Side-chain swaps in a minibinder against a Sphingomonas metallophosphoesterase

The surface that the binder covered on this Sphingomonas metallophosphoesterase was built from several largely hydrophobic strands, a helix face rich in leucine and alanine, and loops bearing aspartate and arginine. The binder, 64 residues long, laid its single strand alongside the target's strands and spread its helices over the surroundings.

Target sequence: MFGHLLERIDEDLAMRGGGATEVVILGDFIDRGPDSAALVELLRAFDADSGVTVLMGNHEAMAVDALRGGDEAMALWLGNGGGETLESWDVPPAVLDAGDVEAIAAAARDIVPDDAIAWLEALPHYKIVGDYLFVHAGVRPGVPIADQDPRDLLWIRDEFLDSKADHGHFVIHGHSATEQVQERRNRIGIDTGAYWTGRLTALCLEGTDRWLIST

Starting binder sequence: MPIIVLTREQIEELMEQLREEYGIDDFTEFFFGDDDDDDEAIEELKSLSPSELLIELIYEKFFQ

The predicted pose of the binder on its target:
């Protein structure tokens, strides 16, 4: 059974001439559905390997701010799906349903594993590989990557999406969902989550070549 | 060197593949546990690094 798995790995490595495939996840993997805690466990395991990079999304930043900060940050996160994430970590539904933000924050900080919070907090906001810049939301046009406001990297929308500026890199991003993958001269937006159609589509990049793989 | 970019929905599908095809429900136990009482099939999966496993799951899902 698993002999085919090992043979395929060997064939893939041979075909690539020894070069390693990299995988990038653009963030925004919590706060929707019942499986956020399990996704964090899975992604944390994958991220431990140097061939995988998990980026911070705006939902992960909200979670960190809520779990490290005060009741305003917790209230914001709860308004954006944080309750489902806390429930996935076994925060009791009765506590969540009561709506007392101070009590929810206390329960969350007691129950959510410290190592999970530390991992989320440490997630990078962007990654550069050659001509590609990977980021959750985008970049502010006209600003070098080193000077970008972290909030823009996680939250920017139309000022980035509508810009024709040369960002210095070709930008691969999520955050702003569309019915189809959007390709522009300066960016690709790969997030189709609000319009999910049951087909899996991944973006593949090699050198200057880009293509979509679908099931 | 290829770079593959995945969205949340694709990671969720790979997670379900681990659950349904391989019976792996507890990822902390699978990746970080010391327990080797699993059958031979699970032991073979554990011989892969996490990135090797992820890449194989991607190829199974997208390339057959």

All structures and binding effects described here were computed, not measured, and may be mistaken. Each step applied one or more swaps to the current lead, meaning the best design up to that point, and was judged against it. Swaps always refer to binder residues.

1. Consider L6I, which tended to worsen predicted binding. In the binder's strand, L6 had rested against target V23 and shared a backbone hydrogen bond with target V24. Isoleucine preserved both and also reached target I25, so the contacts did not explain the decline. Its branch close to the backbone may have fitted this site less comfortably. The starting design remained the current lead.

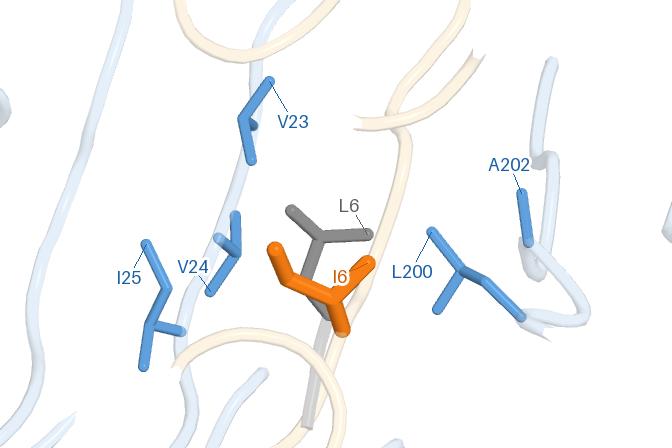
L6I is shown with the old side chain in gray, the new one in orange, and target residues including V23, V24 and I25 in blue. The close-ups each come from a single predicted structure, whose polar contacts are dashed; the text counts only contacts that most of the models share.

2. For P2I, the computed effect on binding was neutral. Near the beginning of the strand, the binder's proline had touched target T21 and E206. Isoleucine, which has the backbone NH that proline lacks, added a backbone hydrogen bond with target A20 but gave up the T21 contact. The gain and loss may have offset each other, and the swap was not kept.

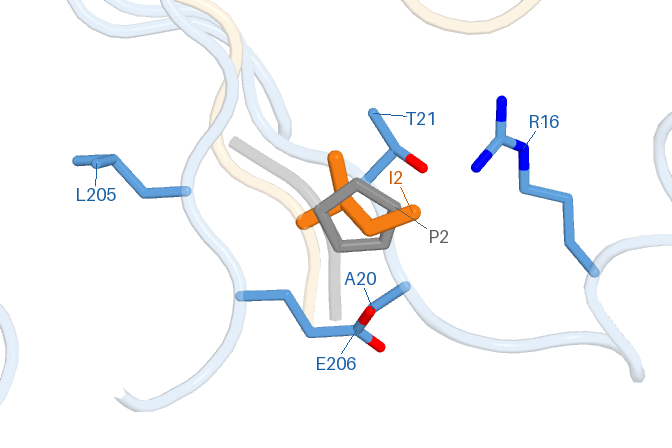
P2I is shown beside target A20, T21 and E206.

3. The F27H variant was predicted to bind the target far worse. F27, in the binder's second helix, had lain against A38 and L42 on the target's helix. The histidine variant could not be placed reliably, leaving no new contacts to compare. A smaller, more polar ring plausibly made a poor partner for this nonpolar patch. Phenylalanine stayed.

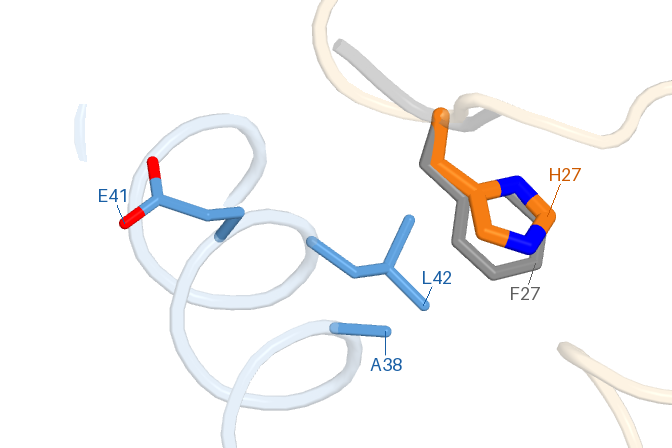
F27H is shown with target A38, E41 and L42.

4. For P2R, the predicted outcome was a gain of affinity. Arginine retained the proline's contact with target T21, formed a salt bridge with target E206, leaned against target W211 and made a backbone hydrogen bond with target A20. Isoleucine had made that last bond without benefit, so the charge pairing and longer reach were the likelier causes. Further along the strand, binder L6 gained a backbone bond with target L26. This variant became the current lead.

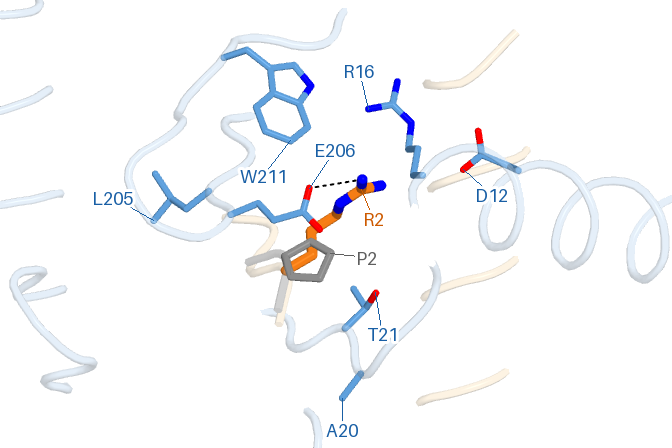
P2R is shown among target A20, T21, E206 and W211.

5. As modelled, E12R, F31Y and F32M together were a loss for binding. In the binder's first helix, R12 traded packing against target L39 for a hydrogen bond to the backbone of target P34. Binder F31 had covered target L42, A45 and F46, whereas tyrosine met only A45, and binder M32 lost the old ring's contact with that alanine. Thinner coverage of the hydrophobic helix was a reasonable explanation, although no single swap could be blamed. All three were dropped.

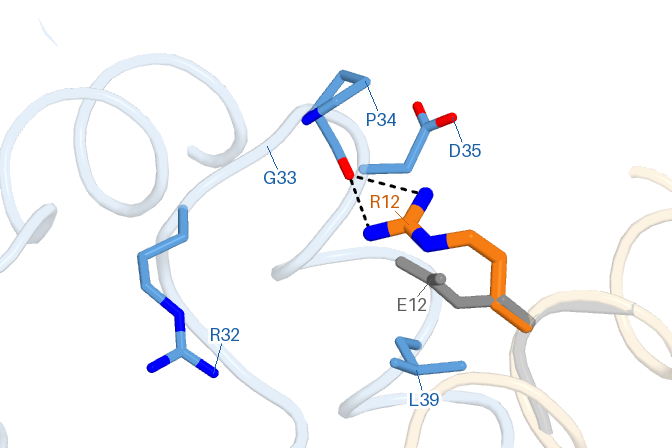
E12R is shown near target P34, D35 and L39.

6. Evaluating F31V, L48M and F62M together suggested much poorer predicted binding. Valine at binder position 31 reached target A45 but neither L42 nor F46. In the binder's last helix, methionine at 62 held on to target I213 and S214 while losing L200 and T215. Binder loop position 48 had no lasting contact before or after. Removing two broad aromatic surfaces probably accounted for the damage, in unknown shares, and the current lead stood.

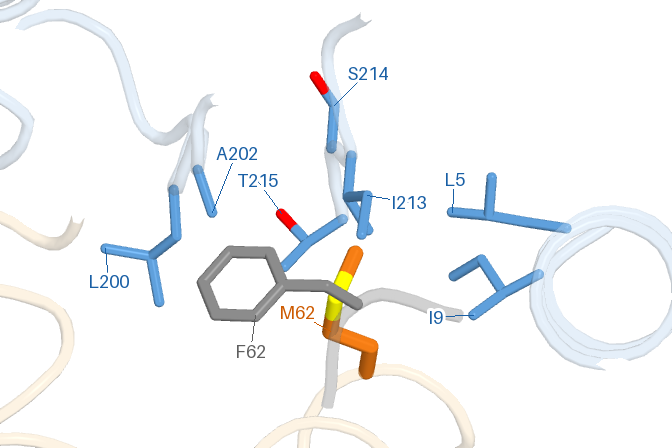
F62M is shown with target L200, I213, S214 and T215.

7. Consider E56K, which tended to leave predicted binding alone. E56, in the binder's last helix, had rested on target I9, while lysine only grazed target F2. The glutamate had made no salt bridge to the target, which may be why reversing its charge mattered so little. The swap was not carried forward.

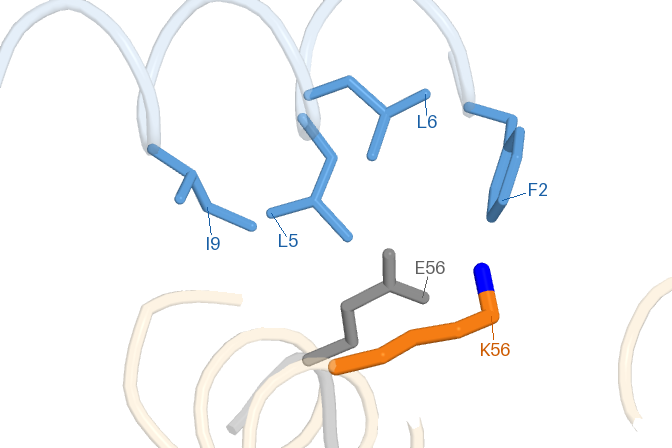
E56K is shown near target F2 and I9.

8. For I11L, F31S and K61I, the computed effect was strongly unfavorable for binding. Leucine at binder position 11 met target I25 and L43, just as isoleucine had. Serine at binder position 31 made no stable contact where the ring had spanned target L42, A45 and F46. Binder I61 only brushed target T215, against which the lysine had packed. Losing the ring at 31 looked the likeliest cause, though it was not tested alone. None of the swaps was kept.

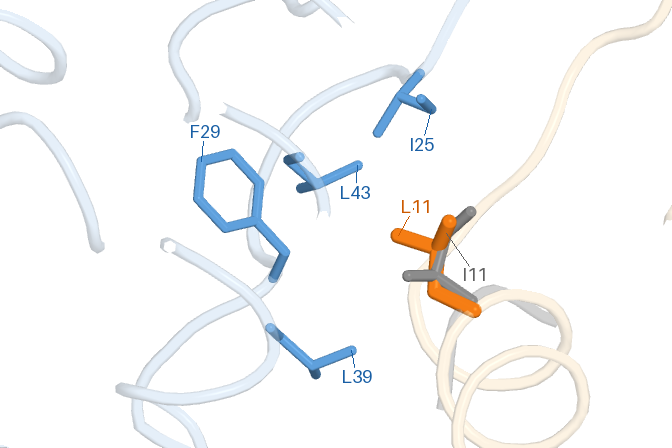
I11L is shown among target I25, F29, L39 and L43.

9. The F27Y variant probably bound the target worse, according to the prediction. Tyrosine maintained the contacts with target A38 and L42 and added one with target E41, but the salt bridge from binder R19 to target D35 disappeared, as did a like-charge pairing of binder E16 with that aspartate. The hydroxyl may have been awkward to accommodate. Taken with the histidine result, this suggested a preference for a wholly nonpolar ring, and binder F27 was retained.

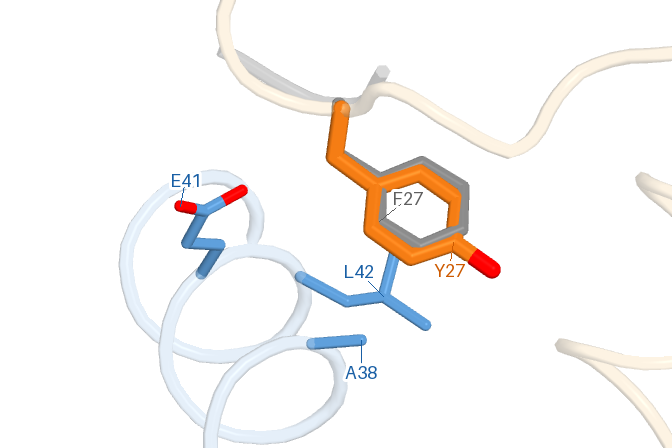
F27Y is shown against target A38, E41 and L42.

10. For I4V, the predicted outcome was essentially no change in affinity. The shorter side chain no longer reached target T21, but the backbone hydrogen bonds with target E22 and V24 survived. This strand position seemed to contribute mainly through its backbone, and valine suits a strand much as isoleucine does. The current lead kept its isoleucine.

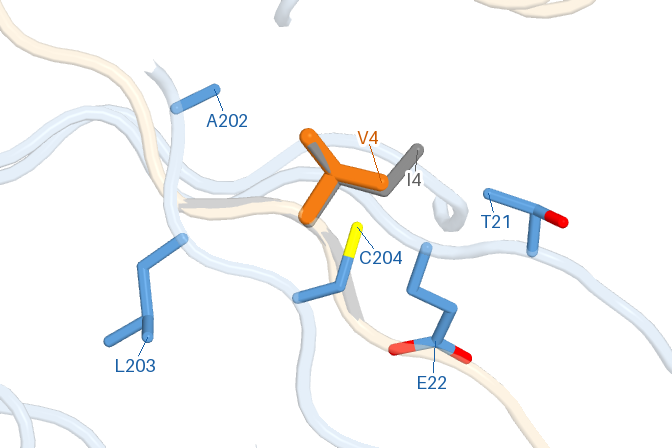
I4V is shown beside target T21, E22 and C204.

11. As modelled, E60G was a non-event for binding. The glutamate, in the binder's last helix, had only skimmed target L5 and R8, and glycine was similarly marginal beside target R8 and D12. There was apparently little interaction to lose, even by removing the whole side chain. The swap was set aside.

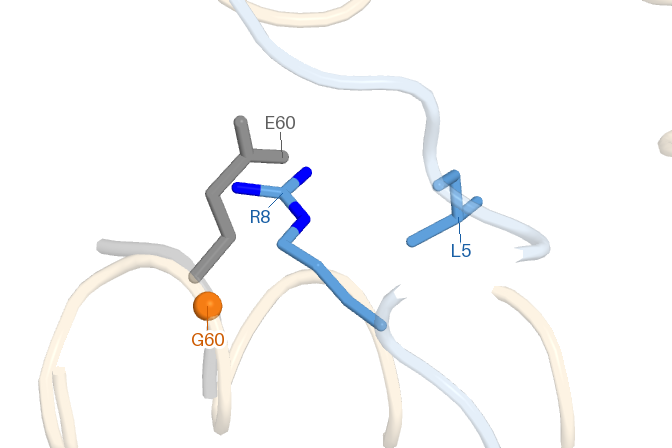
E60G is shown near target L5 and R8.

12. Evaluating I4Y, F32I and F62N together pointed to far weaker predicted binding. Binder Y4 preserved its backbone bonds and added contact with target C204, while binder I32 lost touch with target A45. Binder F62 had spanned target L200, I213, S214 and T215, but the small, polar asparagine reached only T215. The backbone bond between binder L6 and target L26 also vanished. Loss of the ring at 62 fitted the result of step 6, although a bulky tyrosine disturbing the strand could also have contributed. The set was discarded.

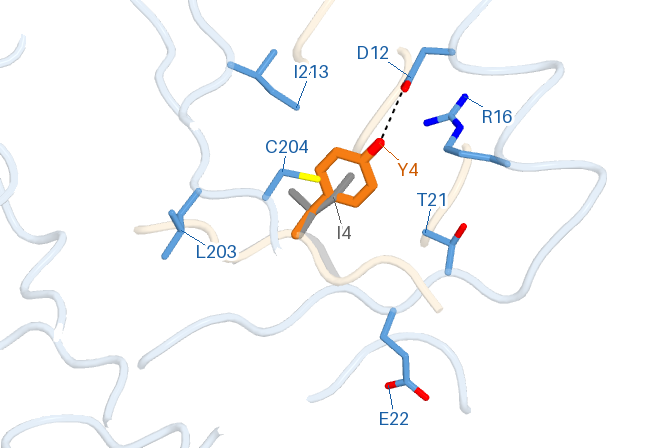
I4Y is shown with target T21, E22, L203 and C204.

13. Consider E13A, F32Y and S51G, which together tended to improve predicted binding. Alanine at binder position 13 had only slight contact with target L200, and tyrosine at 32 with target A45, where the old side chains had packed. Glycine at 51, near the start of the binder's last helix, kept the backbone hydrogen bond to target D49 but lost the serine's other contacts with it. These losses did not explain an improvement. Binder F62 did gain contact with target A202, so the helices may have settled better, but no swap could be credited individually. This variant became the current lead.

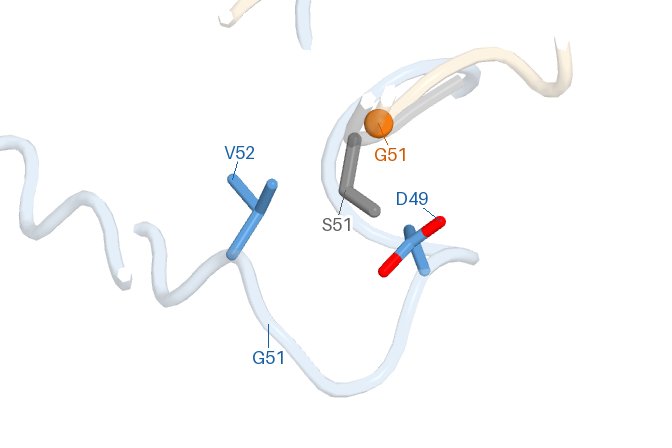
S51G is shown beside target D49, G51 and V52.

14. For Q10N, D39P and I55Q, the computed effect was unfavorable for binding. In the binder's first helix, asparagine at 10 still hydrogen-bonded to the backbone of target T201 but no longer packed against it. Binder loop position 39 had no steady contact as either residue. Glutamine at binder position 55 stayed against target T21 and added hydrogen bonds to its backbone and to target R16. Those bonds may not have repaid the cost of taking a polar group out of water, or proline may have strained the loop. The swaps were not adopted.

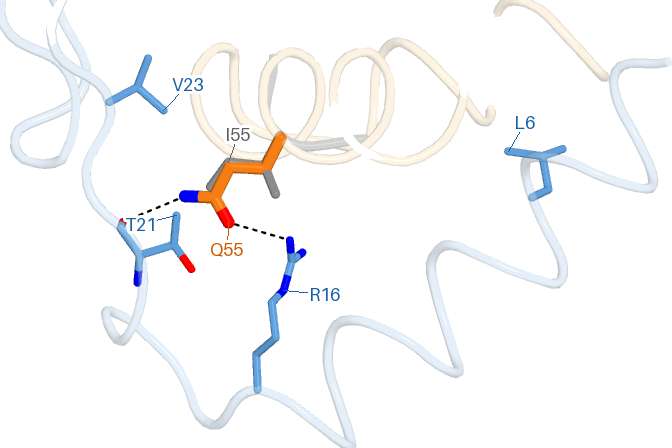
I55Q is shown with target R16, T21 and V23.

15. The Y59R variant was expected to bind the target about equally well. Tyrosine, in the binder's last helix, had scarcely reached target T21. Arginine formed a salt bridge with target D12 and a hydrogen bond to the backbone of target R8, packing against both. Meanwhile binder R2 lost contact with target W211, and binder T7 with target L26, which perhaps cancelled the benefit. The current lead was unchanged.

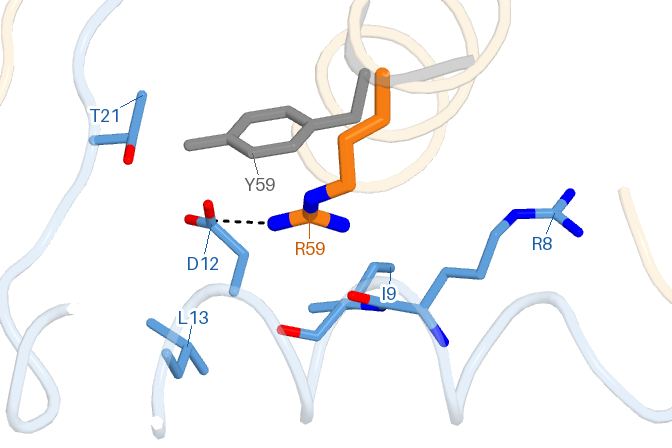
Y59R is shown near target R8, D12 and T21.

16. For F63M, the predicted outcome was about the same affinity. Near the binder's end, methionine lay against target I213 as phenylalanine had. A flexible hydrophobic side chain seemed sufficient for this small contact, but it offered no advantage and was not kept.

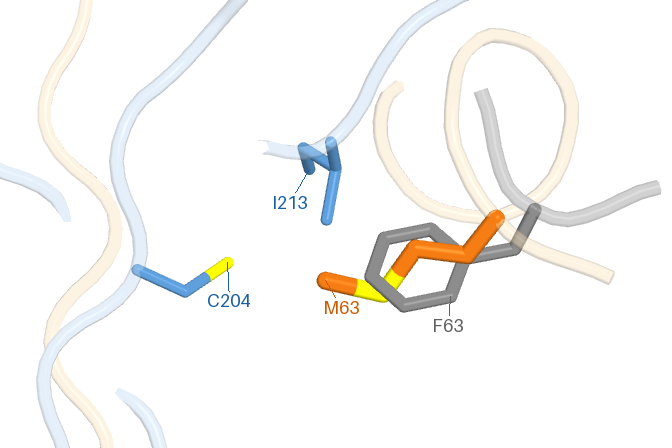
F63M is shown beside target C204 and I213.

The best design overall was the one from step 13, carrying P2R, E13A, F32Y and S51G. It was predicted to bind far better than the starting design, and its interface was modelled with confidence.

Final binder sequence: MRIIVLTREQIEALMEQLREEYGIDDFTEFFYGDDDDDDEAIEELKSLSPGELLIELIYEKFFQ

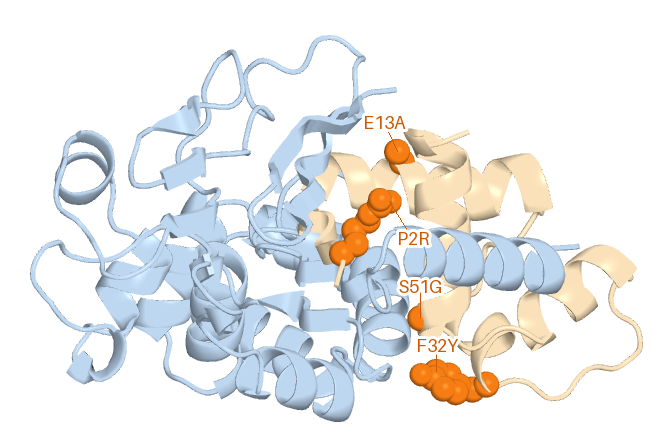
The final complex is shown with the target in pale blue, the binder in pale orange, and the side chains that differ from the start as orange spheres.

The predictions favored a binder whose strand paired with the target's backbone on both sides, with binder I3 and V5 covering hydrophobic residues around target F134. At binder position 2 they favored arginine, within reach of target E206 and W211. Leucine was preferred to isoleucine at position 6, whereas isoleucine and valine served equally at position 4.

Beyond the strand, the favored designs placed nonpolar side chains, including binder I11, M15, F27, F31 and L54, against the target's helix, and binder F62 across the patch around target L200 and I213. The case for phenylalanine was direct at position 27, while at 31 and 62 it rested on combined swaps. Binder A13, Y32 and G51 were favored as a set, and binder positions 56, 59, 60 and 63 tolerated the replacements tried. The changes to avoid were those that made the rings at 27, 31 or 62 smaller or more polar. Extra hydrogen bonds or salt bridges did not by themselves ensure better predicted binding.